# Side-chain replacements in a minibinder against NapD

A tyrosine on a strand of the gammaproteobacterial chaperone NapD offers both an aromatic ring to pack against and a hydroxyl for hydrogen bonding. Two helices of a 94-residue minibinder meet over it. Nothing here has been assayed: the structures and all effects on binding are computed predictions.

Target sequence: MSTGDEYHVASFVALVDHDEVSNVRSHIETLPGGEVHIQSETGKLVFTIEAPTHNHIAKQMDLLKDLQGMLSLAPVYHQYISE

Starting binder: SIKERRKIRKYFLIAVAIIAAFFAGYIDPESVREVIEKIASKFETDPDAKEIFEKLIENLDRNPEELREFLEELIEEYGDESLIEEVEKFFKSQ

Backbone model:
Amino acid sequence: MSTGDEYHVASFVALVDHDEVSNVRSHIETLPGGEVHIQSETGKLVFTIEAPTHNHIAKQMDLLKDLQGMLSLAPVYHQYISE
Amino acid sequence: SIKERRKIRKYFLIAVAIIAAFFAGYIDPESVREVIEKIASKFETDPDAKEIFEKLIENLDRNPEELREFLEELIEEYGDESLIEEVEKFFKSQ
Repeated sequence: MSTGDEYHVASFVALVDHDEVSNVRSHIETLPGGEVHIQSETGKLVFTIEAPTHNHIAKQMDLLKDLQGMLSLAPVYHQYISE
Repeated sequence: SIKERRKIRKYFLIAVAIIAAFFAGYIDPESVREVIEKIASKFETDPDAKEIFEKLIENLDRNPEELREFLEELIEEYGDESLIEEVEKFFKSQ
């Protein structure tokens, strides 16, 4: 039985078209482990994704890049803890 | 408890990730402060953990090397060696 609990957190900065900010924010906040921490009036979102694996975060990043209104998406920091 | 340690670790990693965004020039210091203050409020029943995040807030205007040393001191108090190595790697790349 696997008890390898990894806990990954990655942070991102997204620039989102102002007409789509609410939709993109809602999408991120409905992701398992997604949380928006900062939303600027200019359409900048700073958010994190927590996940059990690196691959989960990588897949979410790839999907987010393709969202309507996503003008740019930059990963900032990714770290994990093994428990 | 394991759940309490995981909560502290989770929010410490989130705080470091937000500080990284600040050092990369994506957000301003007041936005960083507001996020970390919100994190600290999640620990109202754990004053030792709350103090970690309050100390981060008090030290956000230090230069990167001083902030790194301060973060490492906090991590030593909570005993997670993997976090120390990752903080060192992050700040050495600055």

That tyrosine is target Y77, contacted by binder helices 1 and 5. Helix 1 also forms salt bridges with target E50 and E83, while the following loop covers target V13, I38, V46 and V76. Each trial modifies the incumbent, the best design so far. Residues belong to the binder unless marked as the target's.

## Trial 1: I to L at position 14, I to S at position 18

With both replacements, the binder is predicted to underperform the incumbent by a wide margin. No reliable pose emerges. I14 only grazes the target, whereas I18 rests against target H37. Small, polar serine plausibly gives up that packing, although the two effects cannot be separated.

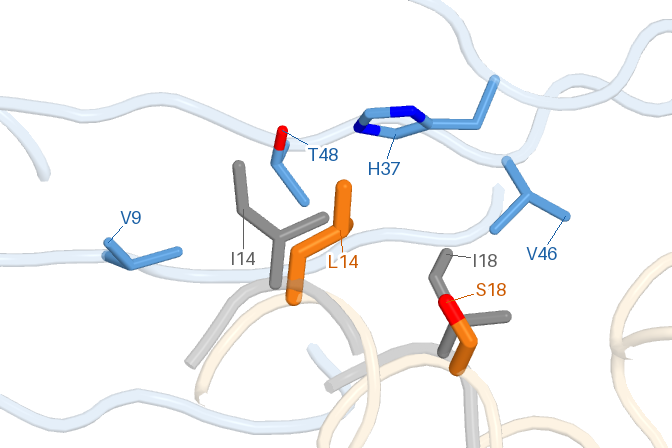
I to L at position 14 and I to S at position 18, overlaid on the earlier pose, with old side chains gray, new ones orange, and target V9, H37, V46 and T48 blue. These views use one predicted model apiece and draw its polar contacts as dashes; the description keeps to bonds found in a majority of the models.

## Trial 2: R to N at position 6

The N6 variant's computed affinity seems about the same as that of the incumbent, which stays. Arginine forms a salt bridge with target E83, which the shorter, neutral asparagine scarcely reaches. That bridge appears dispensable, perhaps because R9 pairs with the same glutamate.

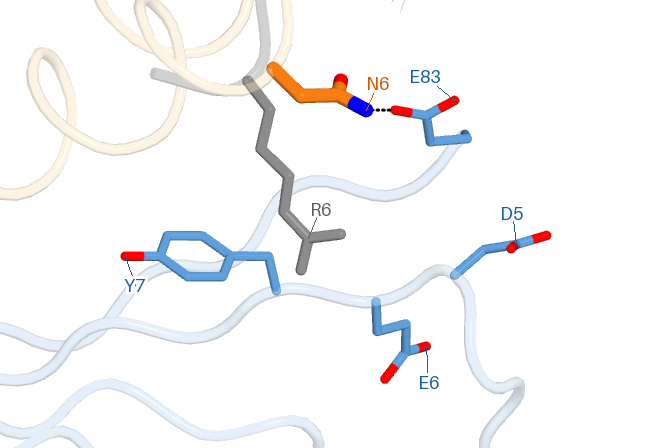
R to N at position 6, near target D5, Y7 and E83.

## Trial 3: K to H at position 10, D to L at position 80

These replacements are predicted to destabilize the complex, and the pose is uncertain. K10 lies against target Y7 and pairs with target E50, a salt bridge that mostly neutral histidine is unlikely to keep. D80 has no consistent target contact, but leucine could disturb its loop.

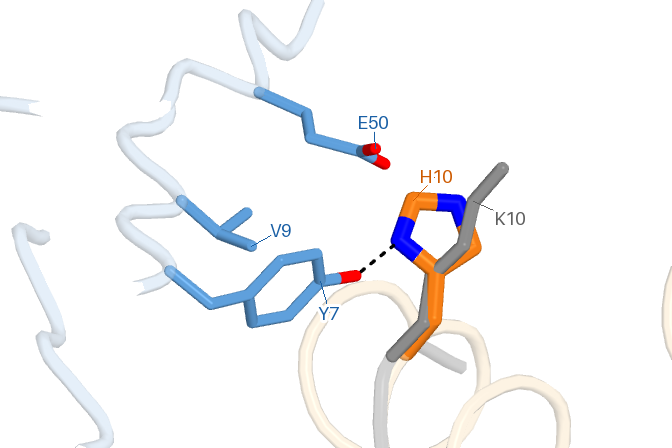
K to H at position 10, near target Y7, V9 and E50.

## Trial 4: L to I at position 13

Predicted affinity is retained with isoleucine, and the incumbent stays. The side chain keeps target V9 and I81 as neighbors and trades target Y7 for Q79. Nearby, I14 gains packing against target T48, while A17 loses a backbone hydrogen bond to target S11. These changes may cancel.

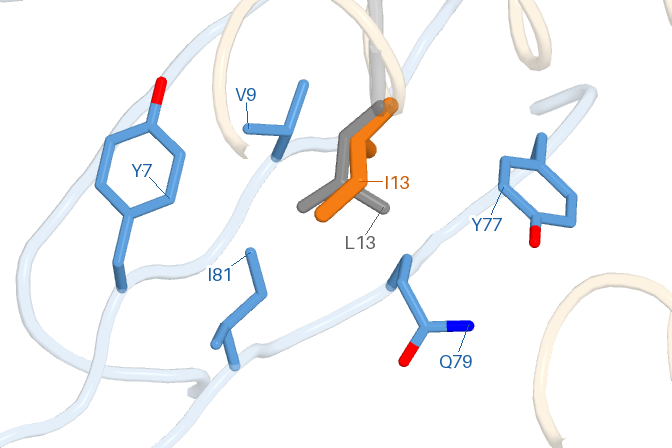
L to I at position 13, near target Y7, V9, Q79 and I81.

## Trial 5: A to W at position 21

Modelled with the target, the W21 variant appears to be a far weaker binder and cannot be placed reliably. Alanine lightly touches target V13, V46 and V76. Such light contact need not mean spare room: the bulky indole probably does not fit.

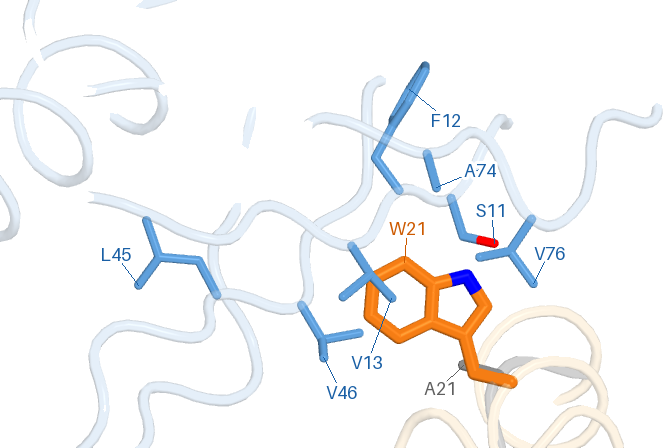
A to W at position 21, overlaid on the earlier pose near target V13, V46 and V76.

## Trial 6: I to K at position 18, L to E at position 83

One would expect this variant to bind far more weakly than the incumbent. Its pose is unresolved. I18 and L83 pack against target H37 and I81, respectively, and burying a charge at either spot is likely to cost favorable interactions with water.

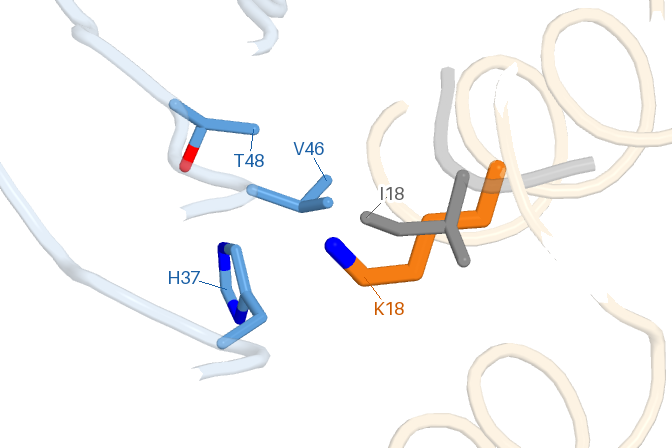
I to K at position 18, overlaid on the earlier pose near target H37, V46 and T48.

## Trial 7: R to S at position 9, Y to D at position 26

In the model, this pair performs like the incumbent and is not kept. Serine loses the salt bridge to target E83. Aspartate exchanges ring packing on target V13 and V76 for a salt bridge with target K44. The pose shifts and L83 reaches target Q79, so new contacts may offset the losses.

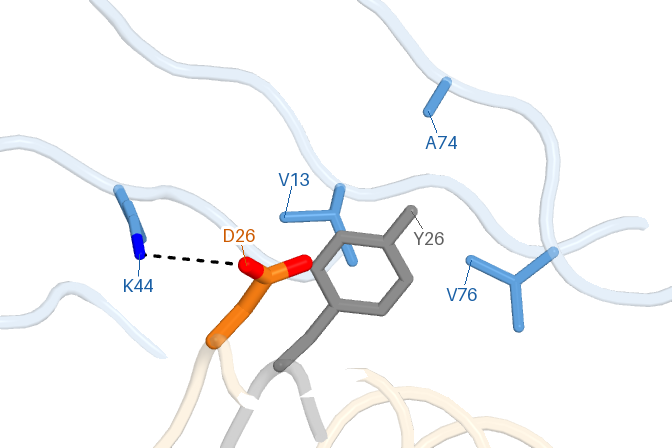
Y to D at position 26, near target V13, K44 and V76.

## Trial 8: E to K at position 73

The K73 variant's predicted affinity seems unchanged, so the incumbent stays. Neither side chain at this helix 4 position makes lasting contact with the target, which probably explains why reversing the charge matters little.

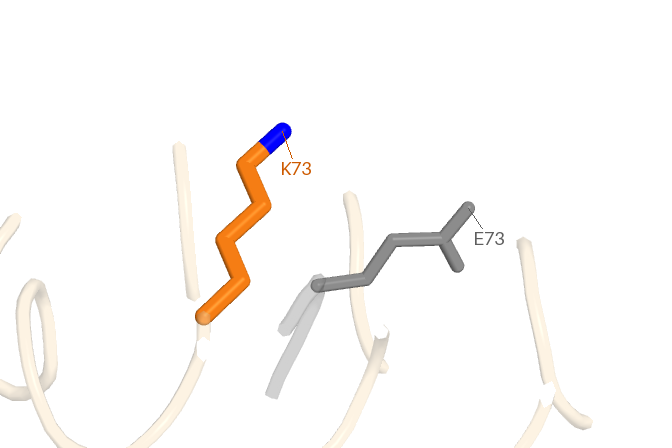
E to K at position 73, with the old binder overlaid on the new pose.

## Trial 9: K to Y at position 10, I to L at position 18

Together, these replacements greatly destabilize the modelled complex, leaving no dependable pose. Tyrosine cannot reproduce lysine's salt bridge with target E50, and leucine branches differently from the isoleucine resting on target H37. Either change could be responsible.

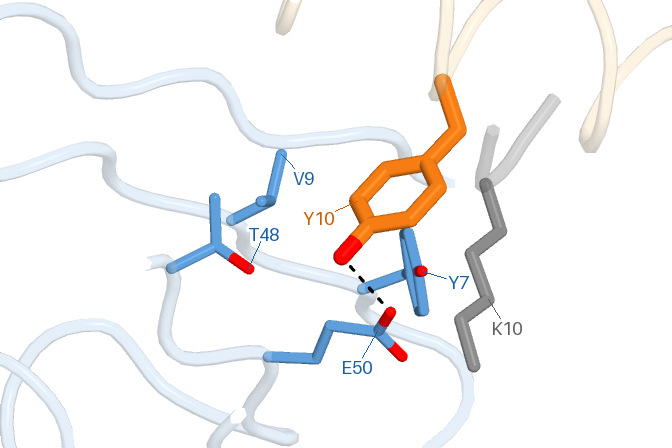
K to Y at position 10, near target Y7, V9 and E50.

## Trial 10: E to Q at position 86

Predicted affinity improves greatly with glutamine, and this variant becomes the incumbent. Like glutamate, Q86 hydrogen-bonds to target Q79, but it also packs against target Y77 and H78 and hydrogen-bonds to the latter's backbone. An amide can donate hydrogen bonds where a carboxylate only accepts them, and it is cheaper to bury, which may suit this strand.

The pose shifts too. L13 gains packing and a backbone hydrogen bond with target Y77, while R9 loses its salt bridge to target E83.

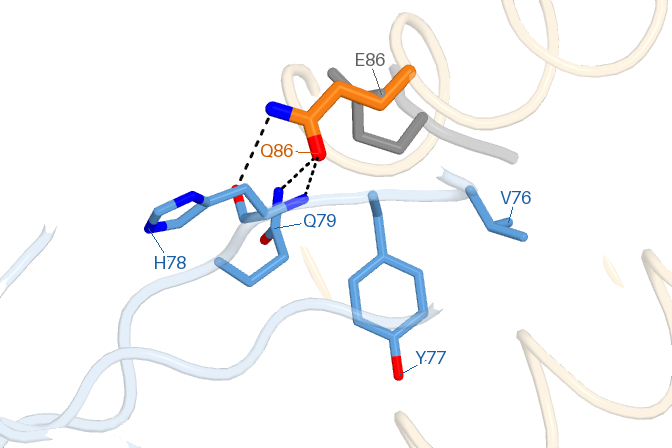
E to Q at position 86, near target Y77, H78 and Q79, with the old binder overlaid on the new pose.

## Trial 11: Y to F at position 26, L to I at position 83

The modelled variant appears to be a stronger binder, and both replacements join Q86 in the incumbent. F26 keeps contact with target V13 and K44, adds target A14 and V46, and makes a backbone hydrogen bond to target K44. Dropping the hydroxyl may help the ring settle into this largely nonpolar patch.

I83 contacts target Y77 and Q79 as leucine does, while R6 and R9 gain salt bridges to target D5 and E83, respectively. Neither replacement can take sole credit.

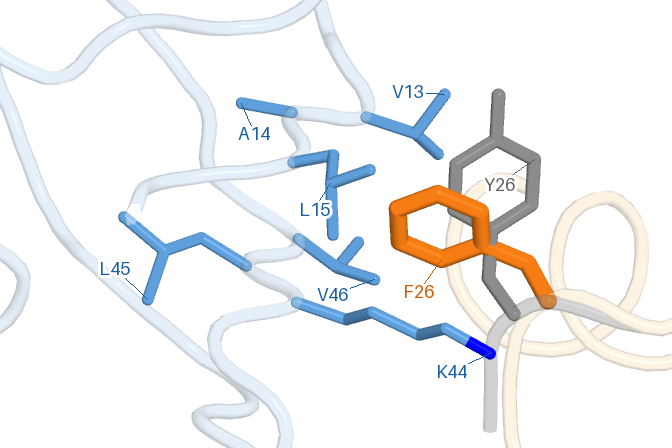
Y to F at position 26, near target V13, A14, K44 and V46.

## Trial 12: I to V at position 18, I to Q at position 83

This variant is expected to bind much more weakly than the new incumbent. Valine preserves packing on target I38. Q83 adds hydrogen bonds to target Y77 and Q79, but L13 loses its backbone bond to that tyrosine. The new bonds may not repay the cost of burying a polar group.

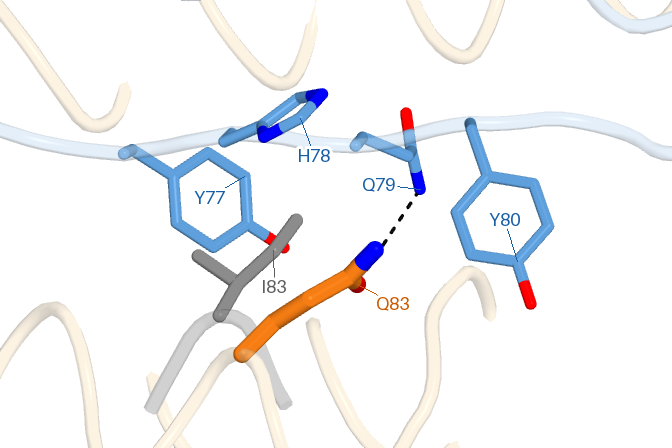
I to Q at position 83, near target Y77 and Q79.

## Trial 13: R to I at position 9, I to Q at position 83

With this pair, the binder falls far short of the incumbent in the prediction. I9 packs against target Q79 and I81 but cannot form a salt bridge with target E83. L13 again loses its backbone bond to target Y77. The recurrence casts suspicion on Q83 without isolating it.

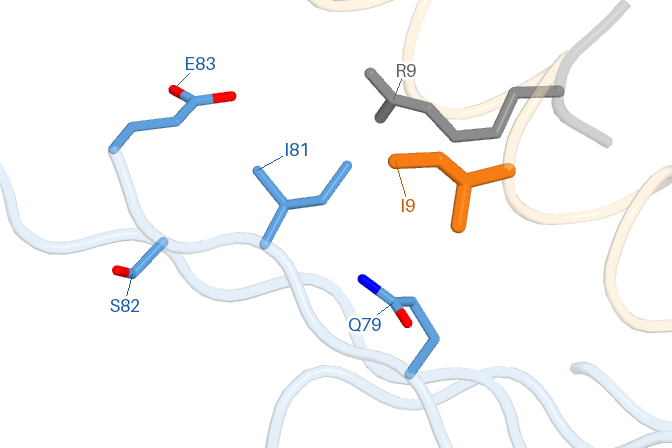
R to I at position 9, near target Q79, I81 and E83.

## Trial 14: D to G at position 80

The G80 variant's computed affinity appears far lower. Aspartate only brushes target Q79, yet with glycine the pose shifts, I83 loses packing on that residue, and L13 and Q86 each lose an interaction with target Y77. Flexible glycine may loosen the loop that positions helix 5.

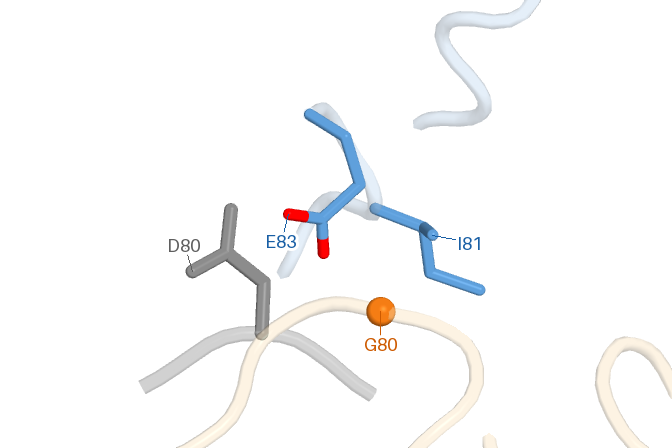
D to G at position 80, near target I81 and E83, with the old binder overlaid on the new pose.

## Trial 15: L to T at position 13

Threonine is predicted to destabilize the complex severely. It touches target V9, A10, S11 and Y77 and hydrogen-bonds to target Q79. However, leucine's backbone bond to target Y77 disappears, as does A17's packing there. New neighbors apparently cannot make up for a poorer fit around the tyrosine.

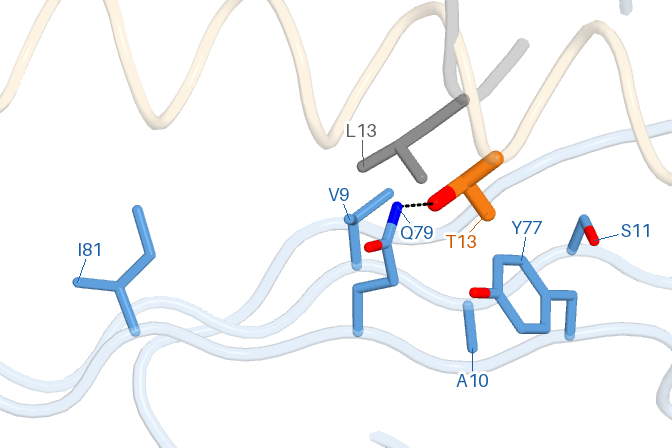
L to T at position 13, near target V9, S11, Y77 and Q79.

## Trial 16: I to N at position 2, I to V at position 18

Modelled affinity is retained with this pair, and the incumbent stays. N2 just grazes target E83, while V18 packs against target I38 and V46. Valine thus seems tolerated, which points further toward Q83 as the problem in trial 12.

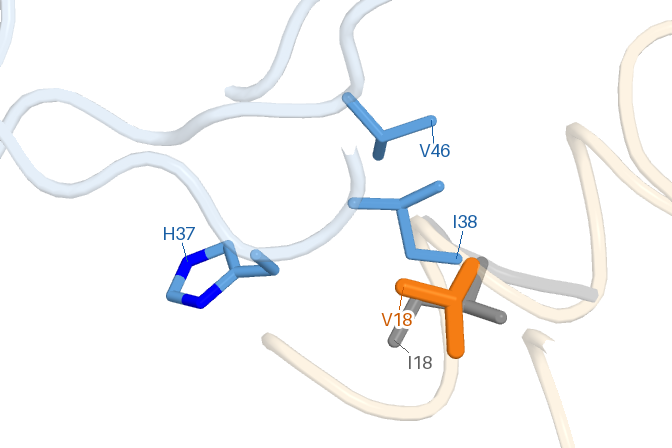
I to V at position 18, near target H37, I38 and V46.

## Trial 17: I to A at position 75

In the modelled complex, the A75 variant looks like a much weaker binder. Neither residue steadily touches the target, so direct contacts do not explain this. F26 loses its backbone bond to target K44 and L13 its packing on target Y77, suggesting that isoleucine supports the binder's shape.

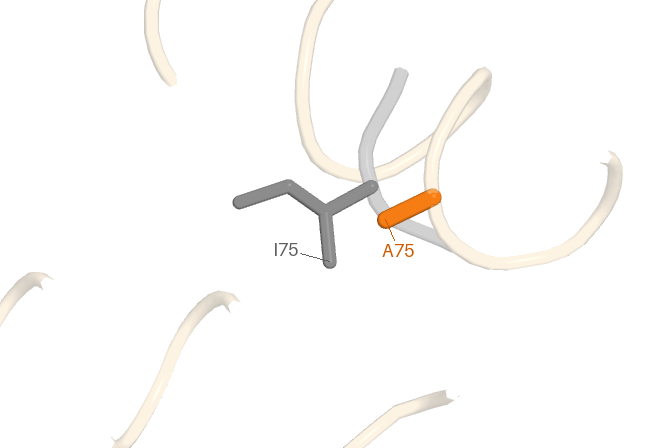
I to A at position 75, with no target residue close enough to draw.

## Trial 18: R to L at position 5, A to L at position 20

One would expect far weaker binding with these two leucines. Position 5 stays off the interface, while L20 packs against target V76, which alanine merely skims. A17 loses packing on target Y77, and salt bridges from R6 and R9 are lost. Added bulk may displace helix 1, though removing R5 could also matter.

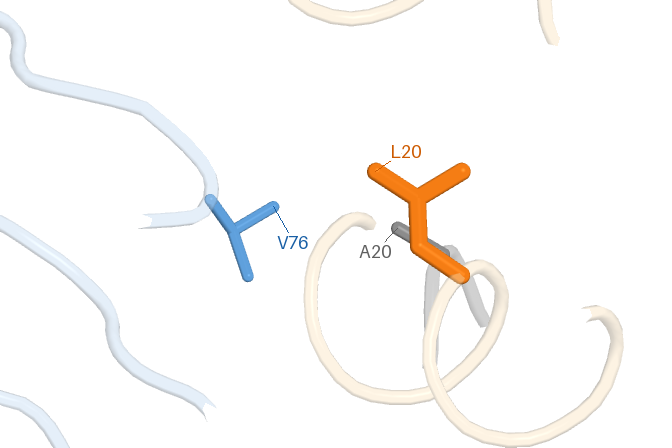
A to L at position 20, beside target V76.

## Trial 19: L to Y at position 13, F to H at position 90

This binder is predicted to underperform the incumbent greatly. The pose shifts, and Y13 contacts target V9, Q79 and I81 in place of target Y77. F90 covers target V13 and V76, whereas the more polar histidine makes no lasting contact. Both losses plausibly contribute.

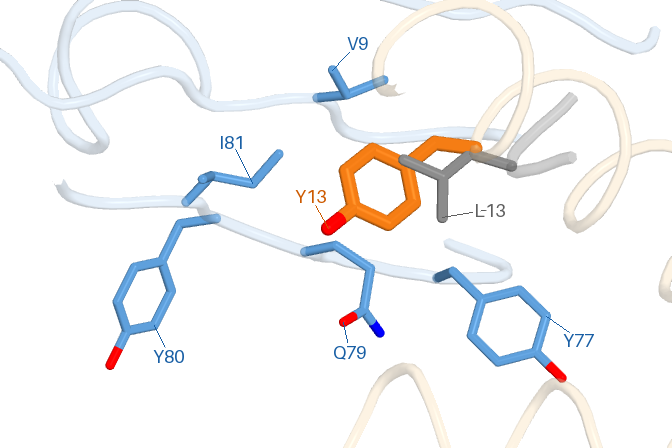
L to Y at position 13, near target V9, Y77, Q79 and I81.

## The resulting design

The best design comes from trial 11 and is predicted to bind far better than the start. It carries E to Q at position 86, Y to F at position 26 and L to I at position 83.

Final binder: SIKERRKIRKYFLIAVAIIAAFFAGFIDPESVREVIEKIASKFETDPDAKEIFEKLIENLDRNPEELREFLEELIEEYGDESIIEQVEKFFKSQ

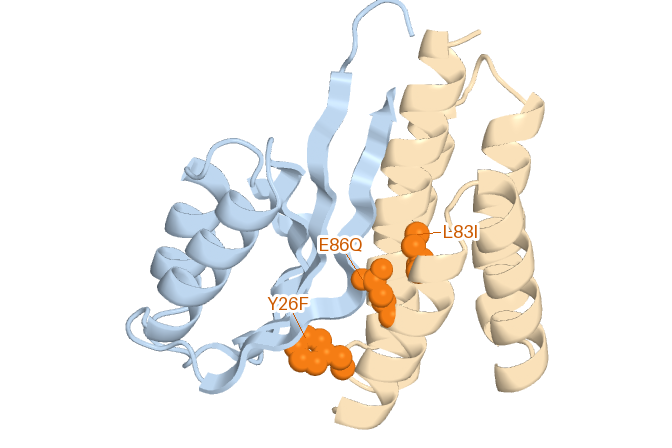
The final complex, with the target pale blue, the binder pale orange and side chains that differ from the start as orange spheres.

## What NapD wants from a binder

The predictions favor a close fit around target Y77, supplied by L13, V16, A17, I83 and Q86. The clearest gain is a neutral amide at position 86 that reaches the backbone of target H78. Leucine suits position 13, and position 83 appears to need an aliphatic side chain.

On the nonpolar surface around target V13 and I38, the favored design places phenylalanines at positions 26 and 90, with isoleucine or valine at position 18. R6 and R9 pair with target D5 and E83, although individual salt bridges seem expendable in the starting design.

The predictions argue against bulk at position 21 and possibly 20, threonine at position 13, and probably polar side chains at positions 18 and 83. They also favor keeping I75 and D80, which make little or no target contact but may hold the contacting residues in place.